Researcher: The target is a FeoA-like domain-containing ferrous iron transporter protein from Planctomycetales, with this sequence: MVTQSRHFADLPPANPVLLTDVSAGVMARVTEIAGHCEDALRLKALGVCSGRTVQVAAAGDPLIVRVAGARVGVSARLAQQVSVVPQLAPPAAAR

The starting binder is this nanobody, numbered sequentially along the chain: QVQLVESGGGLVQPGRSLRLSCAASGYPVIFFTSAWYRQAPGKQRELVASINFFGNTKYADSVKGRFTISRDNGKNTVYLQMNSLKPEDTAVYYCNVAKRRYWGQGTQVTVSS

A model of the two together, with the target as the first chain:
């Protein structure tokens, strides 16, 4: 039985948003990487690939994300090609 | 997809207070940085205050100590409490979500004797 607490929390968004739109601190799961194969390879080398959970550590250009325990810089151009679904996890202590 | 509706603007005397509200729909705003901007006639739109996922806030120097941004996640609403208003605070105030992506239509705040 799922917890019933707040109106928006009962229906977490399933619609993806761009990684560049997400606030610092948000955990999100990567659902799709669009664009050229070369860009997808660059993102994959950084650990940013479909199914991976990332946390936005700092917004901007570059976007700083935490993935697989590392902080990596992703240019705004590359981050615009990454679709994610934000998670409603409570704010975690500095991770 | 995010729709923003501002309210709470008006005409007030210097030294008084107003509270602006930005009701959001279509997506939970906690996942984005939310902000208030203002634009006075003949001037560029300027950031007034912002609040991120963690609740960390930033303020323009001209409003520090007088304005407070806050968020009610249950109502999906962002607020700007404006105390000790001055005539130079006169502007159209805009709610913004996700930097330059989602904007409200603005609410007029006029501070005059």
């Amino acid at each position: 039985m799922v917890t019933q607490s707040r109106h928006f929390a009962d229906l977490p968004p399933a619609n993806p948003v761009l990684l560049t739109d997400v606030s610092a601190g948000v955990m999100a799961r990567v659902t799709e990487i669009a664009g050229h194969c070369e860009d997808a390879l660059r993102l994959k080398a950084l650990g940013v690939c479909s199914g991976r959970t990332v946390q936005v550590a700092a917004a901007g250009d570059p976007l700083i994300v935490r993935v697989a325990g590392a902080r990596v810089g992703v240019s705004a151009r590359l981050a615009q090609q990454v679709s994610v679904v934000p998670q409603l996890a409570p704010p975690a202590a500095a991770r | 997809q995010v729709q923003l509706v501002e309210s709470g603007g008006g005409l007030v005397q210097p030294g008084r207070s107003l509270r602006l509200s930005c009701a959001a729909s279509g997506y939970p705003v906690i996942f984005f940085t939310s902000a208030w901007y203002r634009q006075a006639p003949g001037k560029q739109r300027e950031l007034v205050a912002s609040i991120n996922f963690f609740g960390n806030t930033k303020y323009a120097d001209s409003v520090k100590g007088r304005f407070t941004i806050s968020r009610d996640n249950g109502k999906n609403t962002v607020y700007l409490q404006m105390n000790s208003l001055k005539p130079e605070d006169t502007a159209v105030y805009y709610c913004n979500v996700a930097k330059r992506r989602y904007w409200g239509q603005g609410t007029q705040v006029t501070v005059s004797s």

Modeller: All the structures and binding outcomes here are computed predictions, not measurements.

Researcher: What happens when the binder's Lys99, in CDR3, changes to Asn?

Modeller: Predicted binding is about the same, so the starting design remains the baseline, the best so far. Lys99 only grazes the target's Gly60, and Asn makes no lasting contact, while the binder's Ala98 comes to rest against the target's Asp21. The lysine's positive charge appears dispensable.

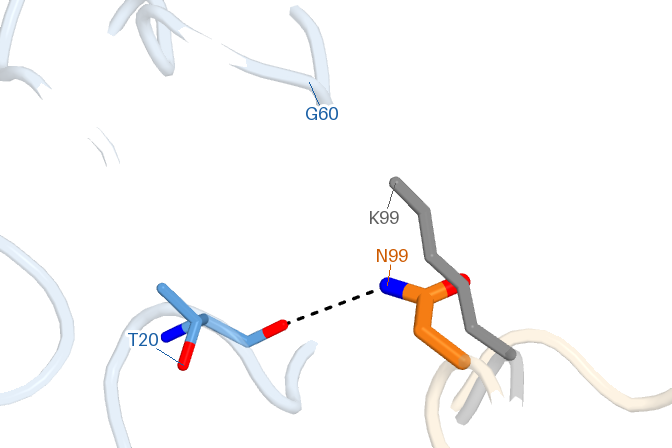
Lys99 to Asn near the target's Thr20 and Gly60, with the old side chain gray, the new one orange and target residues blue. In every panel, a dashed line is a polar contact in that particular model; the text counts only contacts that most of the models share.

Researcher: And Phe32 to Asn, in CDR1?

Modeller: That is a large predicted loss. Phe32 lies against the target's Asp21, and with Asn the complex cannot be placed reliably. A small polar amide probably cannot replace the ring's broad nonpolar surface.

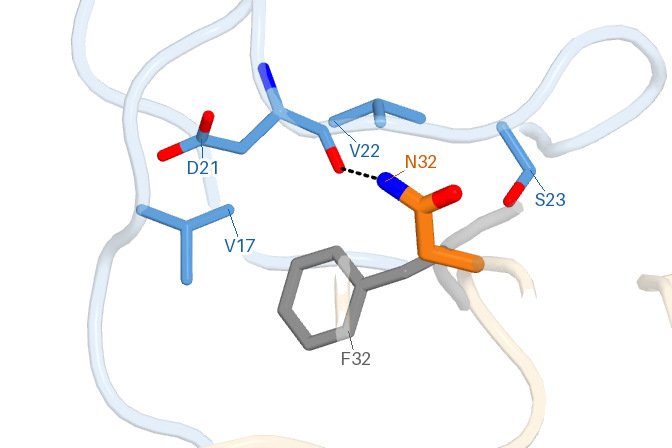
Phe32 to Asn, with the target's Val17, Asp21, Val22 and Ser23.

Researcher: How does Phe54 to Leu, in CDR2, fare?

Modeller: The modelled interaction gets stronger, and this mutant becomes the baseline. Phe54 touches the target's Gly25, whereas Leu reaches Ala24 as well. Those small residues leave the target's backbone exposed, and a flexible aliphatic side chain may settle against it better than a flat ring.

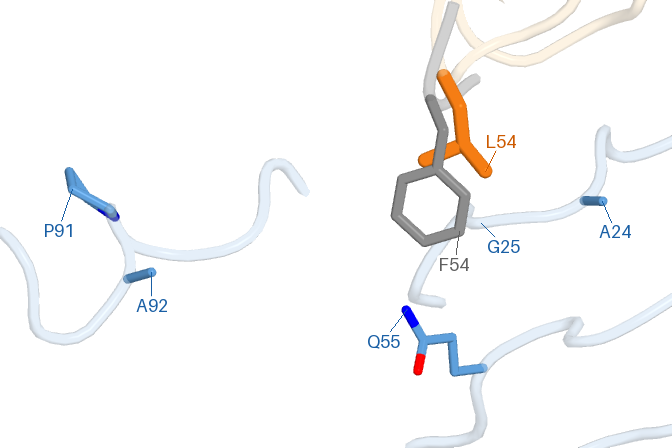
Phe54 to Leu, with target residues including Ala24, Gly25, Pro91 and Ala92.

Researcher: What about Ala98 to Gly, in CDR3?

Modeller: It scores below the baseline and is dropped. Both residues only brush the target's Asp21, so the contacts don't explain the difference. Removing the methyl group may loosen the start of the loop.

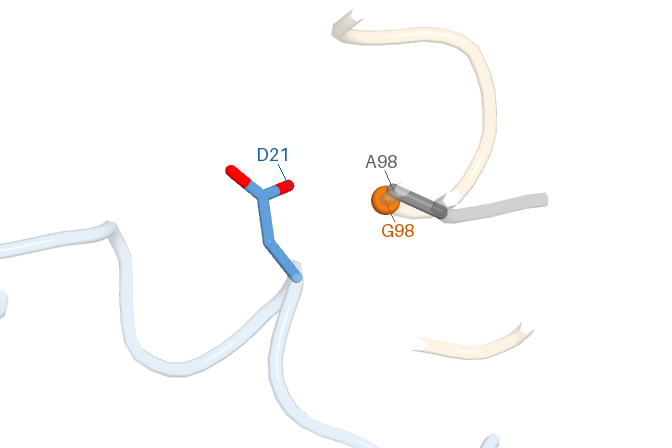
Ala98 to Gly beside the target's Asp21.

Researcher: Suppose the binder's Phe32 changes to Tyr.

Modeller: This is predicted to weaken binding sharply. In the baseline, Phe32 sits against the target's Val17 and Asp21, but the mutant has no dependable docked arrangement. Tyr adds only a hydroxyl, so the site may lack room or a partner for a polar group. With the Asn result, that suggests a need for a fully nonpolar side chain.

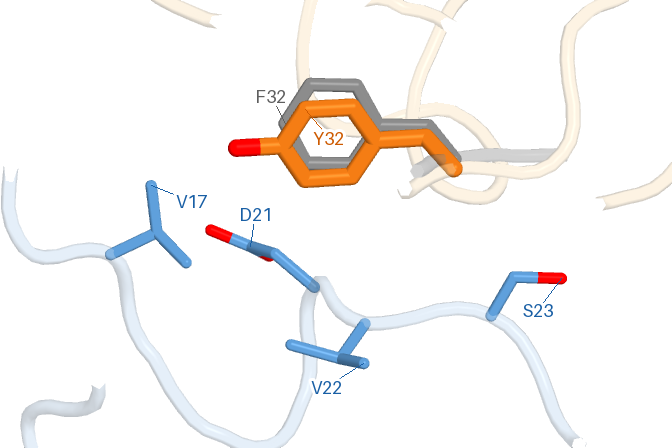
Phe32 to Tyr, with the target's Val17, Asp21, Val22 and Ser23.

Researcher: What does Ile30 to Ser do in CDR1?

Modeller: It is expected to reduce affinity greatly, and the binder's placement becomes uncertain. Ile30 has no persistent contact with the target, so no lost contact accounts for this. Its hydrophobic bulk might support the loop that presents the binder's Phe31 and Phe32.

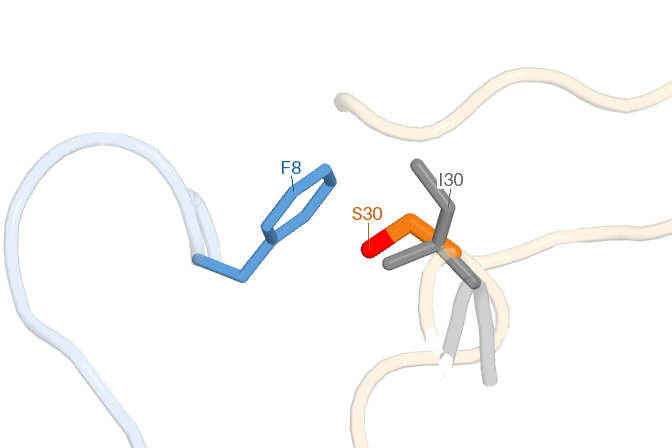
Ile30 to Ser, with the mutant laid onto the baseline's pose near the target's Phe8.

Researcher: And Phe53 to Val, in CDR2?

Modeller: The mutant scores far below the baseline. Phe53 hydrogen-bonds through its backbone to the target's Ser23 and leans on Gly25 and Val26. With Val, no trustworthy binding mode emerges. Val branches right next to the backbone, which could disturb the geometry of that hydrogen bond.

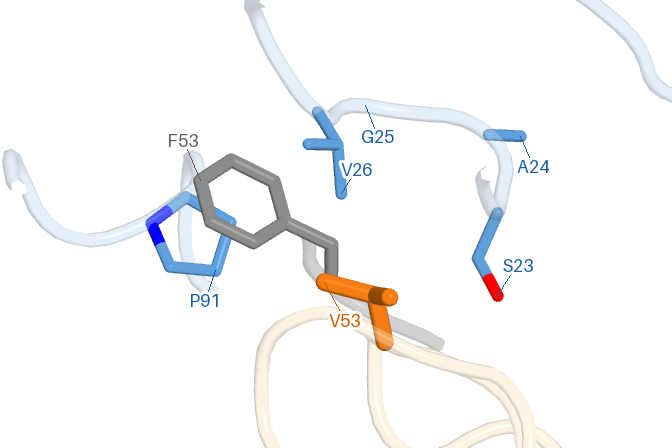
Phe53 to Val, with the target's Ser23 through Val26 and Pro91.

Researcher: What comes of Pro28 to Ala, in CDR1?

Modeller: The modelled interaction gets much weaker. Pro28 nestles against the target's Phe8 and Pro13, and the Ala mutant cannot be docked with confidence. Proline offers a nonpolar ring and restricts the backbone, and either property could matter here.

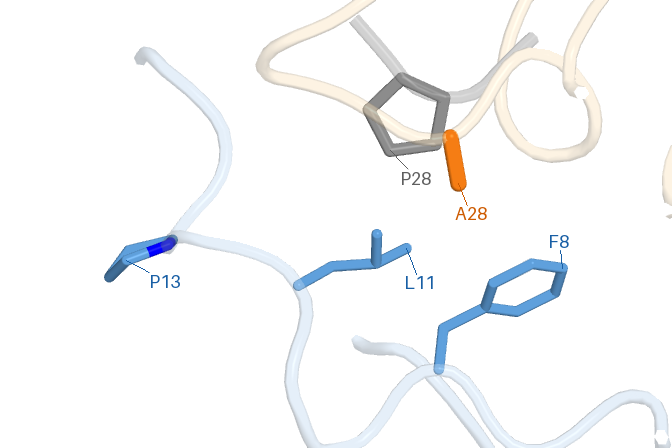
Pro28 to Ala, with the target's Phe8, Leu11 and Pro13.

Researcher: How about the binder's Phe53 to Ala?

Modeller: That brings a predicted gain, and it joins Leu54 in the baseline. Ala keeps the backbone hydrogen bond to the target's Ser23 but gives up the ring's contacts with Gly25 and Val26. Elsewhere, the binder's Ala98 settles against the target's Asp21, and the binder's Phe31 leaves the target's Leu88. The hydrogen bond seems more important than the ring. Since Val does so poorly, the benefit may depend on being both small and unbranched.

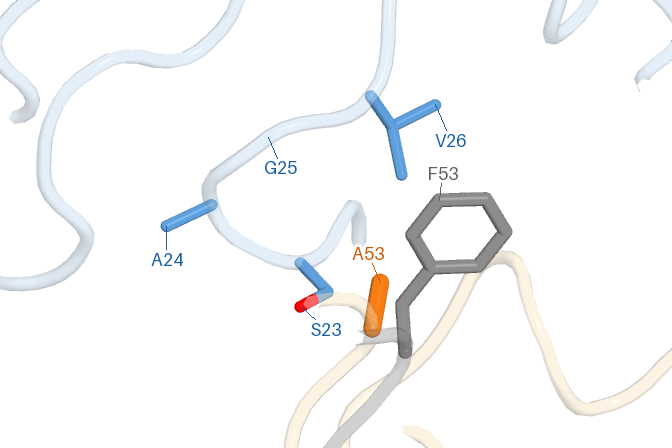
Phe53 to Ala, with the target's Ser23, Ala24, Gly25 and Val26.

Researcher: What if the binder's Pro28 changes to Asp?

Modeller: Affinity is expected to fall, so Pro stays. In this baseline Pro28 touches the target's Ala9, while Asp finds no stable partner and the binder shifts. Its Ile30 and Phe31 meet the target's Ala89, and Phe31 regains Leu88. However, the binder's Tyr27 loses the target's Pro13 and Pro86, along with its hydrogen bond to the Asn15 backbone. As with Ala, removing proline may unsettle CDR1.

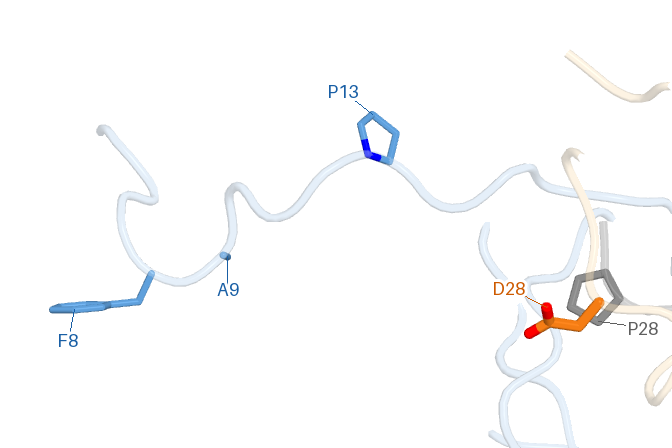
Pro28 to Asp, with the target's Phe8, Ala9 and Pro13.

Researcher: And Phe31 to Val, also in CDR1?

Modeller: The mutant scores about level with the baseline and is not carried forward. Phe31 contacts the target's Pro13, Val26, Pro86 and Gln87, and forms a backbone-to-backbone hydrogen bond with Ser23. Val keeps that bond and the contacts with Val26 and Pro86, while the binder's Pro28 picks up the target's Leu88. A smaller hydrophobic side chain apparently covers the part that matters.

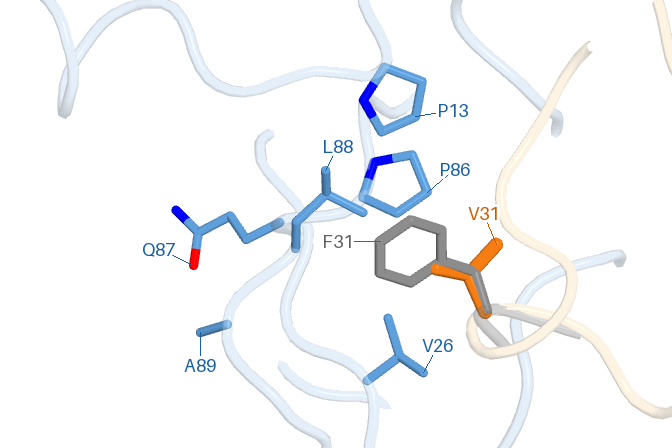
Phe31 to Val, with target residues including Pro13, Val26, Pro86 and Gln87.

Researcher: What is the effect of Ala53 to Trp, in CDR2?

Modeller: A steep predicted loss follows. Ala53 makes the backbone hydrogen bond to the target's Ser23, whereas Trp leaves the docking unresolved. Phe is accommodated here, but the larger indole may hold the backbone too far from the target.

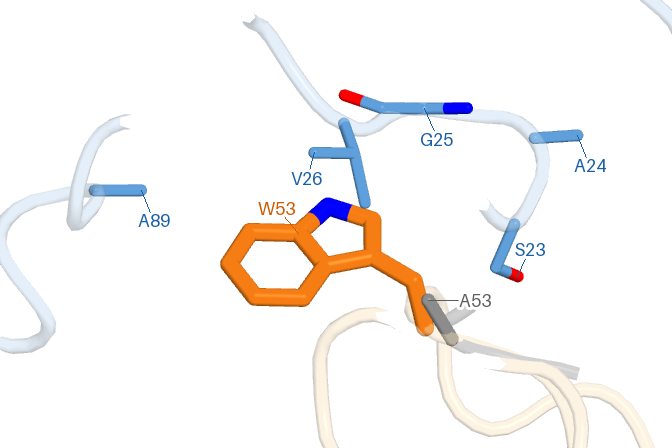
Ala53 to Trp, with the target's Ser23 through Val26 and Ala89.

Researcher: How does Tyr27 to Thr, in CDR1, compare?

Modeller: It is predicted to weaken binding. Tyr27 spans the target's Pro13, Asn15, Val17 and Pro86 and hydrogen-bonds to the Asn15 backbone. Thr only skims the target's Pro12, Pro13 and Ala14, and the binder moves. Its Pro28 gains the target's Leu11, but its Phe31, Asn76 and Ala98 lose the target's Pro13, Phe8 and Asp21, respectively. Thr has a hydroxyl too, but probably lacks the reach and ring surface that suit this proline-rich patch.

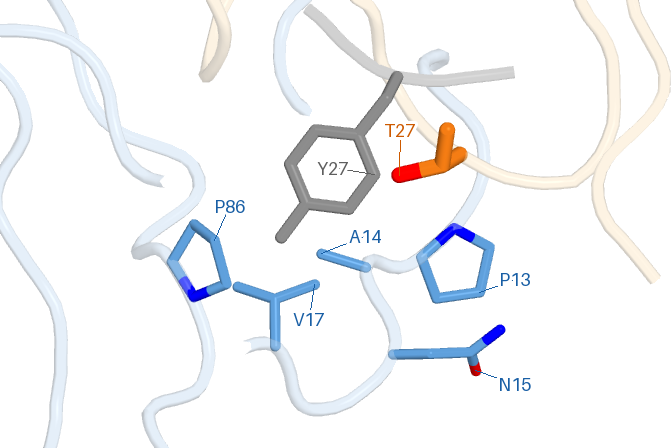
Tyr27 to Thr, with the target's Pro13, Ala14, Asn15, Val17 and Pro86.

Researcher: What about Gly55 to Asp, in CDR2?

Modeller: This is expected to enhance affinity, and the baseline now carries Asp55 with Ala53 and Leu54. Neither Gly nor Asp stays in contact with the target, so the contacts offer no explanation. Asp often suits tight turns and might steady this one.

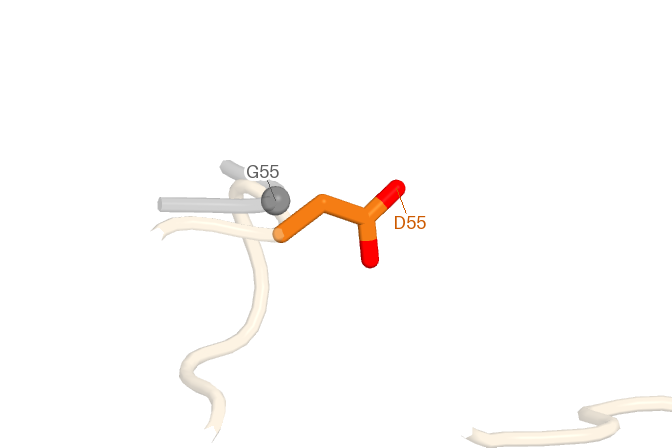
Gly55 to Asp, with no target residue close enough to be drawn.

Researcher: And Lys99 to His, in CDR3?

Modeller: That scores well below the baseline, by a wide margin. Lys99 lightly touches the target's Ala59 and Gly60, and His holds no regular contact. Asn also lacks contact yet is tolerated, so losing that touch or the charge is an unlikely cause. The imidazole ring may fit poorly within the loop.

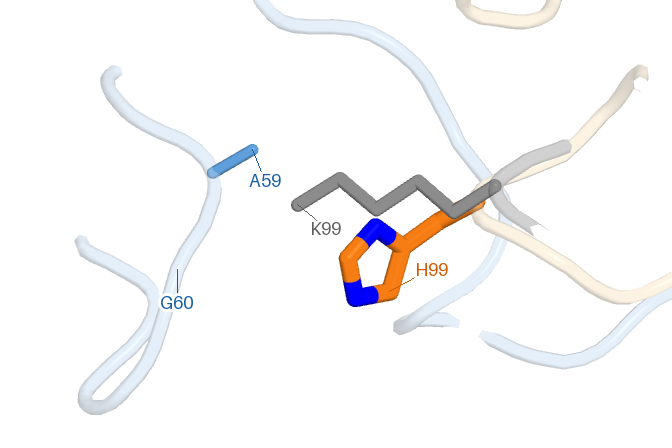
Lys99 to His near the target's Ala59 and Gly60.

Researcher: What happens with the binder's Ala98 to Phe?

Modeller: Predicted binding drops heavily. Ala98 rests against the target's Asp21, and Phe extends to Val17 as well. But the binder's Arg101 no longer lies snugly against Asp21, and its Leu54 loses the target's Pro91. The ring probably crowds the interface. Since Gly also scores below Ala, a methyl group looks about the right size.

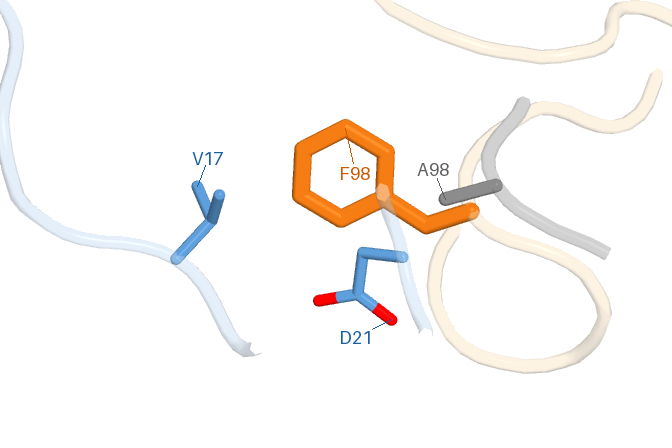
Ala98 to Phe, with the target's Val17 and Asp21.

Researcher: Which design comes out best overall?

Modeller: The one combining Phe53 to Ala, Phe54 to Leu and Gly55 to Asp, all in CDR2. It scores far above the start, with moderate confidence in the predicted interface. Its sequence is: QVQLVESGGGLVQPGRSLRLSCAASGYPVIFFTSAWYRQAPGKQRELVASINALDNTKYADSVKGRFTISRDNGKNTVYLQMNSLKPEDTAVYYCNVAKRRYWGQGTQVTVSS

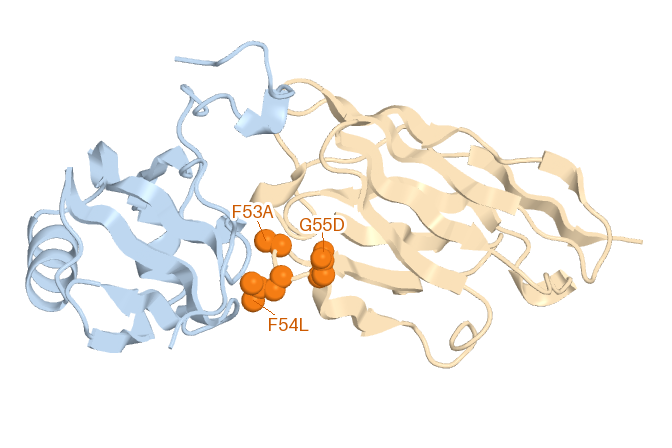
The whole final complex, with the target pale blue, the binder pale orange and the side chains that differ from the start as orange spheres.

Researcher: So what does this target want from a binder?

Modeller: The predictions favor a largely nonpolar CDR1 anchored by hydrogen bonds to the target's backbone. The binder's Tyr27 supplies a long aromatic side chain for the target's Pro13, Asn15, Val17 and Pro86, and Phe32 a nonpolar ring for Val17 and Asp21. Position 31, which bonds to the target's Ser23 and covers Val26 and Pro86, accepts Phe or Val. Pro28 and Ile30 are best kept, perhaps for the loop's shape.

In CDR2, they favor a small Ala53 whose backbone bonds to the target's Ser23, and an aliphatic Leu54 against the target's Ala24, Gly25 and Pro91 through Ala93. Asp55 helps without a lasting contact. In CDR3, Ala98 fits beside the target's Asp21, which also forms a salt bridge with the binder's Arg101, though no mutant tests that arginine.

On the binder, the predictions argue against Thr at 27, Ala or Asp at 28, Ser at 30, polar groups at 32, Val or Trp at 53, Gly or Phe at 98, and His at 99.